# Designing an antibody Fv against the copper chaperone PCu(A)C

The target is the copper chaperone PCu(A)C from Betaproteobacteria.

Target sequence: MISIQRLKLCGLLFTLFCAGAAQAQTVTVRDAWIRGTVQGQSATGAFMELTAKAHARLVAASSPVAGVAEVHNMRMENGVMRMFPVAGIDIPAGRSVKLASGGYHVMLMQLQKPLNAGDKVPLSLTFELADKKRETVELSVEVRDVRGQPVKSHHGH

Starting Fv, with each chain numbered sequentially: VH: QVQLQQSGAELVRPGTSVKMSCKAAGYTFTDYHMGWIKQRPGHGLEWIGDIDPDDGETNYNEKFKVKATLTADTSSVTAYMQLSSLTSEDSAIYYCTRYYFPMPEYWGQGTLVTVSA VL: DIVMTQSPSSLAMSVGQKVTLSCKSSQSLSNTKPPIYFLAWYQQKPGQSPKMLVYFASDRHSGVPDRFIGSGSGTDFTLTISSVQAEDLADYFCQQSFKLPFTFGAGTKLELK

Backbone model:
Amino acid sequence: MISIQRLKLCGLLFTLFCAGAAQAQTVTVRDAWIRGTVQGQSATGAFMELTAKAHARLVAASSPVAGVAEVHNMRMENGVMRMFPVAGIDIPAGRSVKLASGGYHVMLMQLQKPLNAGDKVPLSLTFELADKKRETVELSVEVRDVRGQPVKSHHGH
Amino acid sequence: QVQLQQSGAELVRPGTSVKMSCKAAGYTFTDYHMGWIKQRPGHGLEWIGDIDPDDGETNYNEKFKVKATLTADTSSVTAYMQLSSLTSEDSAIYYCTRYYFPMPEYWGQGTLVTVSA
Amino acid sequence: DIVMTQSPSSLAMSVGQKVTLSCKSSQSLSNTKPPIYFLAWYQQKPGQSPKMLVYFASDRHSGVPDRFIGSGSGTDFTLTISSVQAEDLADYFCQQSFKLPFTFGAGTKLELK
Repeated sequence: MISIQRLKLCGLLFTLFCAGAAQAQTVTVRDAWIRGTVQGQSATGAFMELTAKAHARLVAASSPVAGVAEVHNMRMENGVMRMFPVAGIDIPAGRSVKLASGGYHVMLMQLQKPLNAGDKVPLSLTFELADKKRETVELSVEVRDVRGQPVKSHHGH
Repeated sequence: QVQLQQSGAELVRPGTSVKMSCKAAGYTFTDYHMGWIKQRPGHGLEWIGDIDPDDGETNYNEKFKVKATLTADTSSVTAYMQLSSLTSEDSAIYYCTRYYFPMPEYWGQGTLVTVSA
Repeated sequence: DIVMTQSPSSLAMSVGQKVTLSCKSSQSLSNTKPPIYFLAWYQQKPGQSPKMLVYFASDRHSGVPDRFIGSGSGTDFTLTISSVQAEDLADYFCQQSFKLPFTFGAGTKLELK
């Protein structure tokens, strides 16, 4: 008896491209994190780096963990500290804008529970583009300890 | 773990200068302002000034504006304070402190300066 | 300059007692609605550098025991230690970061009986 075996054709043309569809996303959010809180704290900051392919403006933020989320600035004006909501943060084309302690940031207020280091927090950011259209970026943001370090047990050298 | 390691104690003569250092570790140096605070034995705390290491911008207490010079070196991850024209009134412990802007949050161990004739 | 006035200057207490420390500023430490006060409290144990206890008047810093309670508004601020422990022997300072130059109170020395 002769069984018919199908010959497996091993075509070894190695050209496997990960063909990613070109994303129309204008703003890239990198290194987003939230400063952790303990019981008795009602507010914290969210920090990140924003890079835009074309000019964009961060105009809104929201999160289910906060009753209010606002885009804020903090600066010294005539020797007096001011913290205030802003209508938006301009992100020039091809530039990085850092949201950090002592400048622009996203303020998360009316927190209902402590935000523990290692938690992942939903954060929605709304950008206004040059054509006045809006782009929303949905993030899952890591809560870091008060130092700004991840919970993971690793050390930089 | 935020660490602010300050340089060692200084014993110096009146009329000289001293430069002390504050080496930072455990965080991104350019993301936080660094302040400097004076404490004399049995005296309160006095704010000297602060620096943004990202752009070198400074704020000084007018009392210290001629006395103190604040700098930061991002390549060595170190903030510096120089005190000039030392007098006995400059004998104190000097702290560097990293802000949770605009408030001192983490403090170095202090540098003791003793000005002795 | 904003003057920060602390009272009492010193205080002796027994373990377990409630302590209330006062800090008054010569002007308001907020210009926001709702108000956010640029007021912090520090503990300095003998031979140590200061440690932040409270910031924005009422927010407890990470790792600070819940017996330390910051409160106040306008120009009147308090730090309450709800049940004093032996390790709470220290100097306590309030500090404002609202207006240059930033200033500290003269401190309250807490001693144990």

All structures and all shifts in binding described here are computed predictions, untested by measurement.

## Trial 1

Heavy-chain F101K with light-chain T32I, I36V and F98N is predicted to diminish binding greatly. In the parent sequence, heavy-chain F101 lies against target M74, M81 and G102, while the light-chain residues meet target V80, M81 and M83. Replacing aromatic rings with polar groups plausibly suits this methionine-rich surface poorly, but the variant cannot be placed reliably.

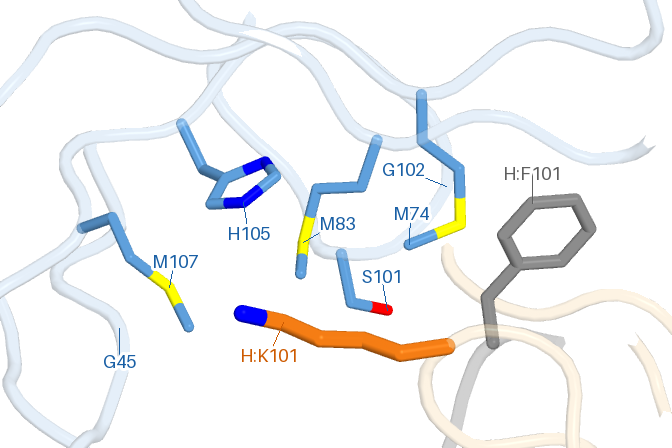
Heavy-chain F101K near target M74, M83 and H105, with the old side chain gray, the new one orange and target residues blue. Dashes in these pictures mark polar contacts in a single prediction; some don't hold up in repeat predictions, and the text doesn't count them.

## Trial 2

With heavy-chain E105T and light-chain T32S, D59N and F98R, predicted affinity falls. Threonine cannot keep the salt bridge from heavy-chain E105 to target R35, and arginine puts a charge where light-chain F98 met target V80. Either could matter, though the model again finds no dependable binding arrangement.

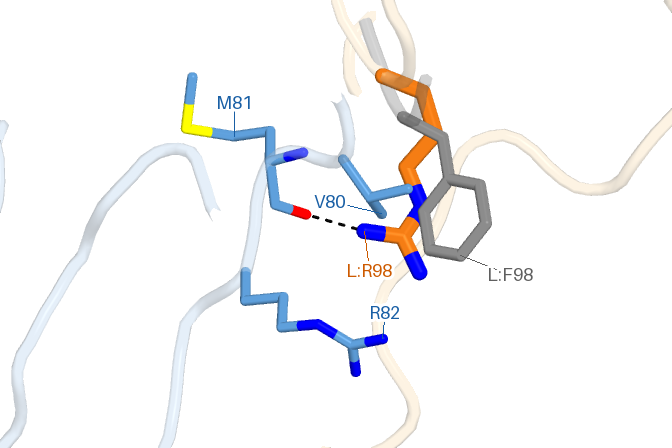
Light-chain F98R with target V80, M81 and R82.

## Trial 3

Light-chain I36R is predicted to boost binding. This CDR-L1 residue rests against target M83 before and after, as arginine's long aliphatic stem allows. Heavy-chain F101 gains contact with target S101 and heavy-chain Q1 leaves target R147, which hardly explains the improvement. The change enters the parent sequence.

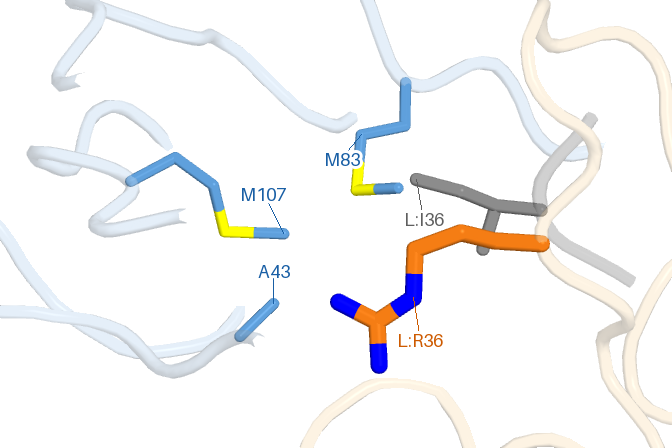
Light-chain I36R with target A43, M83 and M107.

## Trial 4

Combining heavy-chain H33P and F101L with light-chain F38L and S62H is predicted to be helpful. The Fv shifts on the target. Heavy-chain L101 in CDR-H3 now nestles among target F47, M83, H105 and M107, keeping the backbone hydrogen bond to S101. Heavy-chain P33 reaches target G102, where histidine had no stable contact, and heavy-chain Y100 gains hydrogen bonds to target T44 and G45.

Light-chain residue 38 moves from target M81 to M83, and light-chain H62 touches target R147 as well as V146. A better nonpolar fit is a reasonable inference, but no single change can take the credit. All are carried forward.

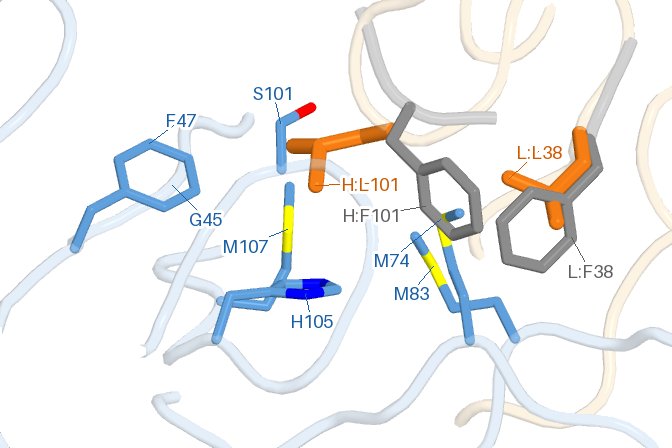
Heavy-chain F101L and light-chain F38L near target F47, M83 and M107, with the old binder laid onto the new pose.

## Trial 5

Light-chain K99L is predicted to be harmless, with no clear gain. Both side chains lean on target V80, suggesting that a hydrocarbon stretch suffices here in CDR-L3. The parent sequence keeps lysine.

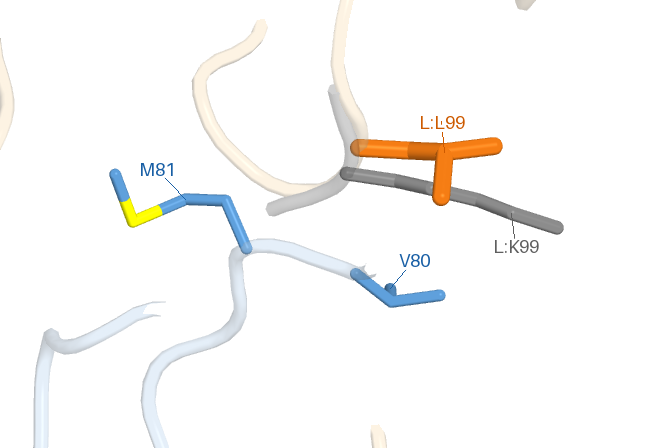
Light-chain K99L with target V80 and M81.

## Trial 6

After heavy-chain Y27L, predicted affinity falls sharply. Either residue only grazes target Q149, so direct contact does not explain this. Farther away, heavy-chain L101 loses target F47 and light-chain P34 loses target V68 and Q110. The tyrosine may support the shape of CDR-H1, and it is retained.

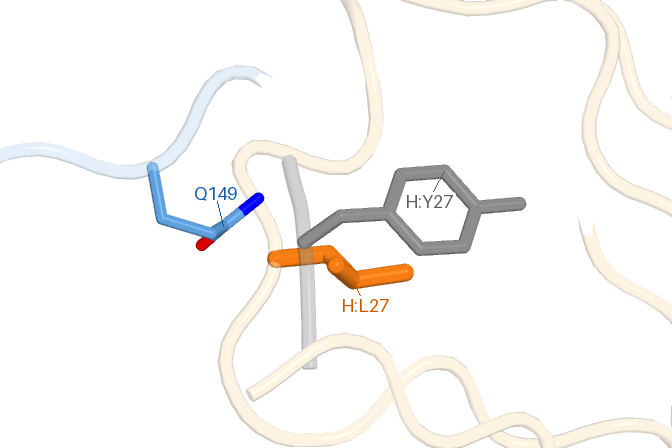
Heavy-chain Y27L with target Q149.

## Trial 7

Light-chain T32D, R36L, H62S and L100F together leave predicted affinity about level. Light-chain L36 gives up arginine's hydrogen bond to target H72 but meets M83 alongside M107 and M109. Light-chain D32 trades contact with target P85 for a position near the like-charged E70.

Light-chain S62 exchanges target V146 and R147 for a hydrogen bond to Q41, while light-chain F100 keeps leucine's partners, target M76 and M81. Gains and losses may cancel, and the set is dropped.

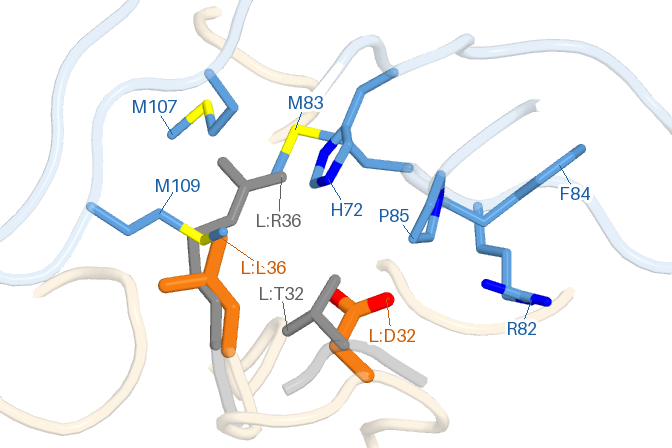
Light-chain R36L and T32D near target H72, P85, M107 and M109.

## Trial 8

Heavy-chain Y100Q is predicted to be very harmful. Tyrosine lies along target R35 and hydrogen-bonds to T44 and the G45 backbone. Glutamine still touches R35 and even hydrogen-bonds to it, but loses the other bonds, and neighboring heavy-chain L101 leaves target F47. A broad ring probably seats CDR-H3 better than a flexible amide, so tyrosine stays.

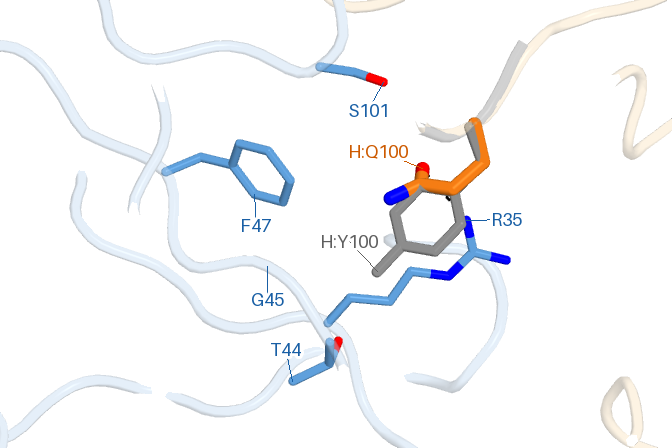
Heavy-chain Y100Q with target R35, T44 and G45.

## Trial 9

Heavy-chain Y106R with light-chain N31T, T32E and K99R lowers predicted affinity steeply. Light-chain E32 gains a salt bridge to target R82, but light-chain T31 lacks asparagine's hydrogen bond to the target M83 backbone. Light-chain R99 stays on target V80, and heavy-chain residue 106 loses its faint contact with target R35 and R147.

The Fv shifts, costing heavy-chain Y100 its hydrogen bonds and L101 its contact with target F47. The new salt bridge apparently cannot compensate, and none of the changes is kept.

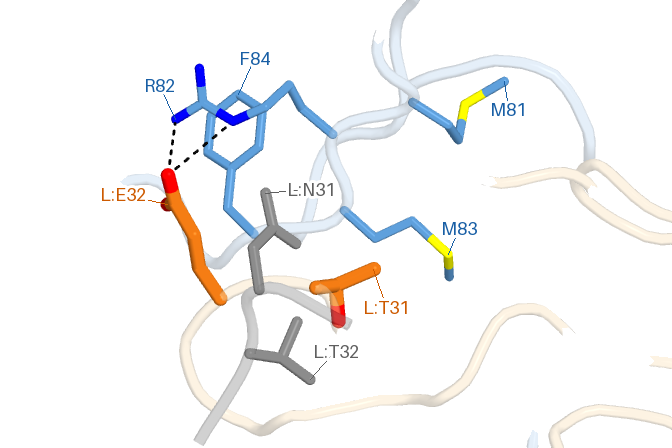
Light-chain N31T and T32E near target R82 and M83, with the old binder laid onto the new pose.

## Trial 10

Heavy-chain L101K with light-chain R36P, F98Y and L100G is predicted to diminish binding severely. Heavy-chain K101 hydrogen-bonds to target H105 but loses F47 and S101, bringing a charge into largely nonpolar surroundings. Light-chain P36 only brushes arginine's former partners, and light-chain residue 98 remains marginal.

Light-chain G100 gains a backbone hydrogen bond to target M81 but has no side chain to cover M76 and M81. Lost nonpolar contact is a likely cause, though the changes cannot be separated. The parent sequence stands.

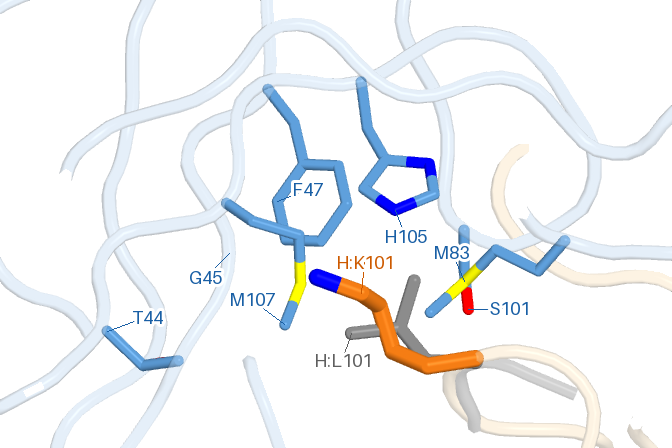
Heavy-chain L101K with target F47, M83, H105 and M107.

## Trial 11

Heavy-chain P33D is predicted to be harmful. Proline sits against target G102, whereas aspartate scarcely reaches it, and heavy-chain Y100 loses its bond to target T44. Glycine offers no counter-charge, so a compact nonpolar ring seems the better partner. Proline remains.

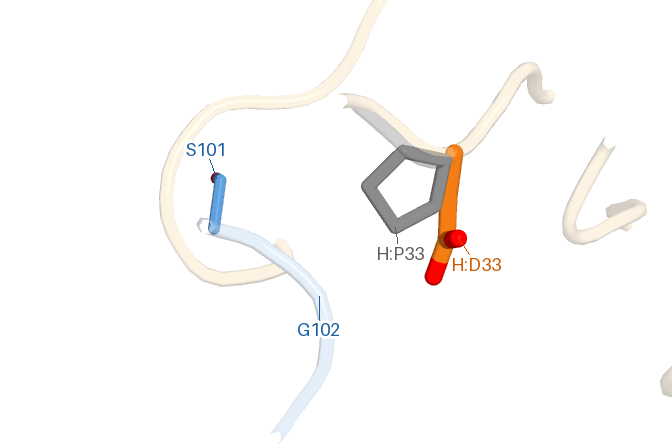
Heavy-chain P33D with target S101 and G102.

## Trial 12

Light-chain R36I, which restores the starting residue, is predicted to boost binding strongly. Isoleucine keeps target M109 while giving up M107 and the hydrogen bond to H72. Nearby, light-chain N31 gains target P85 and the light-chain K33 backbone bonds to target E70. Heavy-chain E57 also reaches target R75.

Arginine was favored in trial 3, but the Fv has since shifted and this position faces different neighbors. The smaller side chain may now let CDR-L1 settle closer. Isoleucine joins the parent sequence.

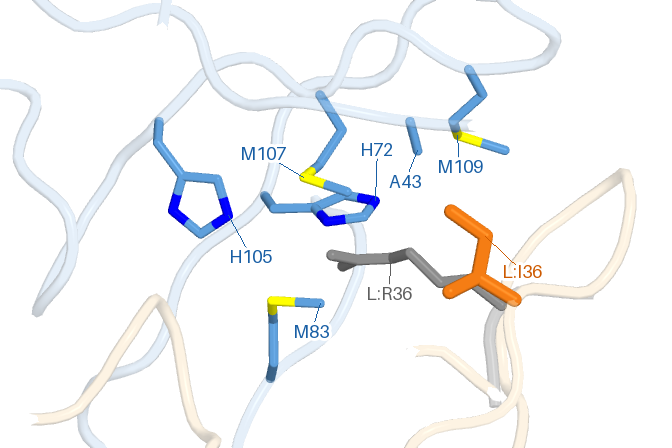
Light-chain R36I with target H72, M107 and M109.

## Trial 13

With heavy-chain Y27S and light-chain P34E, L38Y and H62W, predicted affinity falls a long way. Light-chain W62 adds target V38, and light-chain Y38 adds a hydrogen bond to the target M83 backbone. However, light-chain E34 abandons proline's place against target V68, M109 and Q110, and heavy-chain residue 27 loses its slight touch on target Q149.

The Fv shifts, breaking salt bridges from heavy-chain D50, D52 and D54 to target R82, R75 and K98, respectively. These losses probably outweigh the local gains, and the set is discarded.

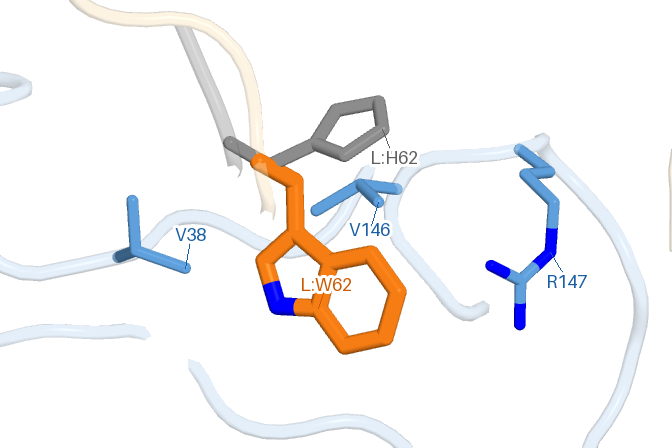
Light-chain H62W with target V38, V146 and R147.

## Trial 14

Heavy-chain L101I is predicted to diminish binding. Isoleucine keeps target M74, H105, M107 and the backbone bond to S101, but loses F47 and M83. Salt bridges from CDR-H2 to target R75 and R82 also break. Branching nearer the backbone appears to fit this hollow less well, so leucine stays.

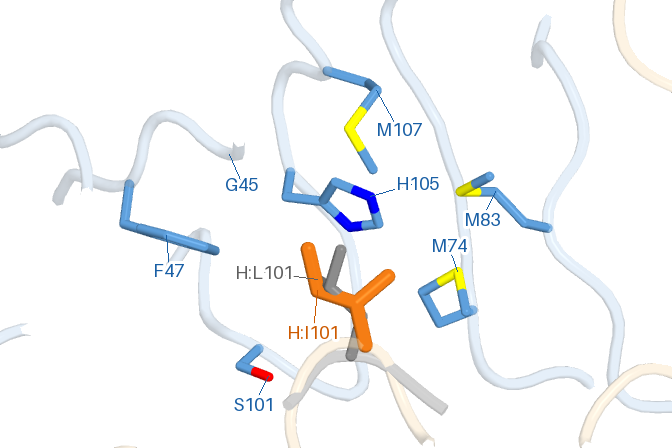
Heavy-chain L101I with target F47, M74, M83 and M107.

## Trial 15

Heavy-chain D52Y with light-chain T32Y, D59Y and S97D is predicted to be highly harmful. In the parent sequence, heavy-chain D52 pairs with target R75 and light-chain D59 hydrogen-bonds to target S42, while light-chain T32 and S97 only skim the target. Bulky tyrosines may disrupt those polar contacts, but without a trustworthy modelled arrangement the cause is uncertain. The changes are set aside.

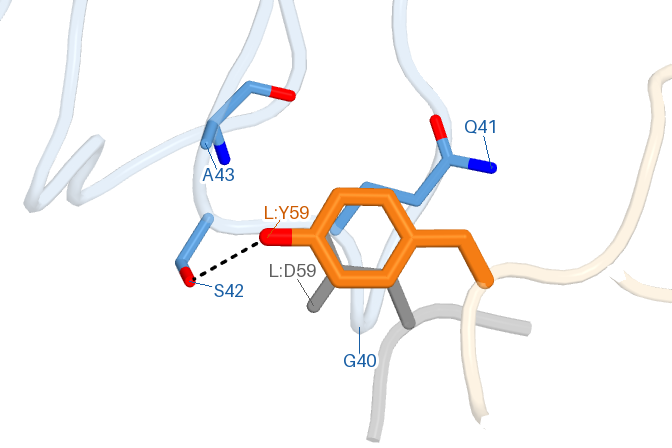
Light-chain D59Y with target Q41 and S42.

## Trial 16

Heavy-chain Y100F is predicted to be essentially neutral. Phenylalanine still lies along target R35 but cannot hydrogen-bond to the G45 backbone. Together with the glutamine result, this suggests that the ring matters more than the hydroxyl. The parent sequence keeps tyrosine.

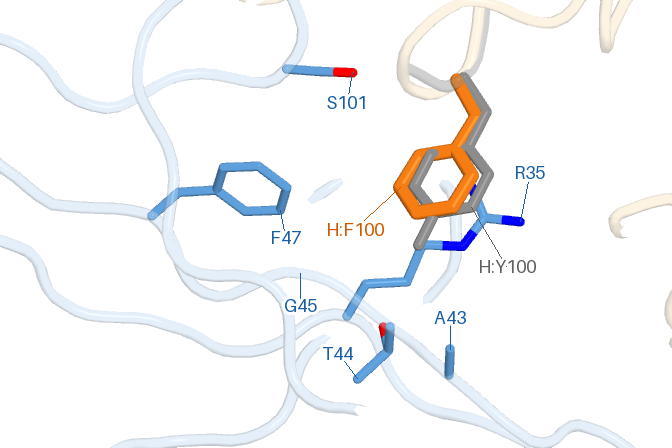
Heavy-chain Y100F with target R35, T44 and G45.

## Trial 17

Predicted affinity falls with light-chain P34L. Leucine keeps target M109 but trades V68 and Q110 for H72 and P85. Light-chain N31 loses target M81 and P85, and light-chain K33 loses its backbone bond to target E70. Proline's rigidity may hold CDR-L1 in a useful shape, and it is retained.

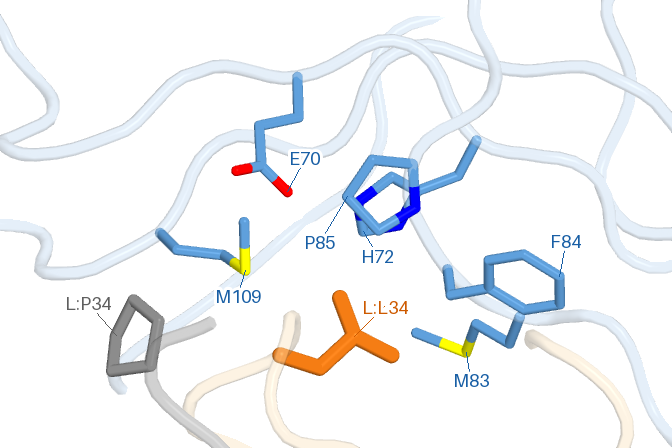
Light-chain P34L near target H72, P85 and M109, with the old binder laid onto the new pose.

## What the target wants from a binder

The best design comes from trial 12, with a confidently modelled interface and far better predicted binding than the start. It carries heavy-chain H33P and F101L and light-chain F38L and S62H.

Final sequence: VH: QVQLQQSGAELVRPGTSVKMSCKAAGYTFTDYPMGWIKQRPGHGLEWIGDIDPDDGETNYNEKFKVKATLTADTSSVTAYMQLSSLTSEDSAIYYCTRYYLPMPEYWGQGTLVTVSA VL: DIVMTQSPSSLAMSVGQKVTLSCKSSQSLSNTKPPIYLLAWYQQKPGQSPKMLVYFASDRHHGVPDRFIGSGSGTDFTLTISSVQAEDLADYFCQQSFKLPFTFGAGTKLELK

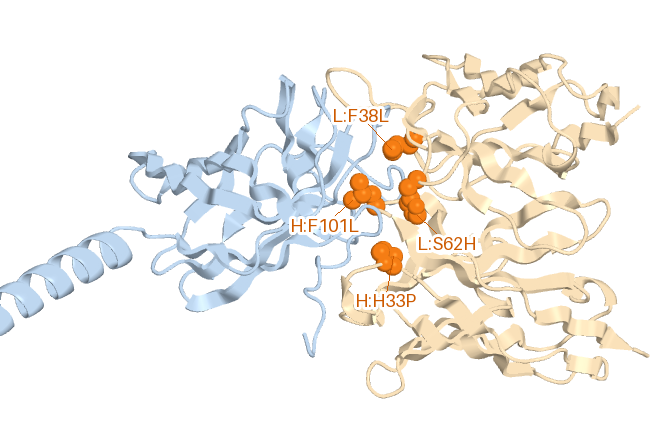
The final complex, with the target pale blue, the binder pale orange and side chains that differ from the start as orange spheres.

The predictions favor a nonpolar center: leucine at heavy-chain 101 among target F47, M74, M83 and M107, an aromatic ring at heavy-chain 100 against target R35, and proline at heavy-chain 33 against target G102. In the final arrangement, they favor light-chain P34 and I36 beside target M109.

Around this center, acidic heavy-chain residues in CDR-H1, CDR-H2 and CDR-H3 pair with target R35, R75, R82 and K98, and light-chain D59 bonds to target S42. These contacts look worth preserving, although none is tested alone. Light-chain 99 tolerates lysine or leucine.

The predictions argue against putting charge into the nonpolar center, swapping heavy-chain L101 for isoleucine, removing the ring at heavy-chain 100, or replacing either interface proline at heavy-chain 33 and light-chain 34. They also favor keeping heavy-chain Y27, despite how little of the target it touches.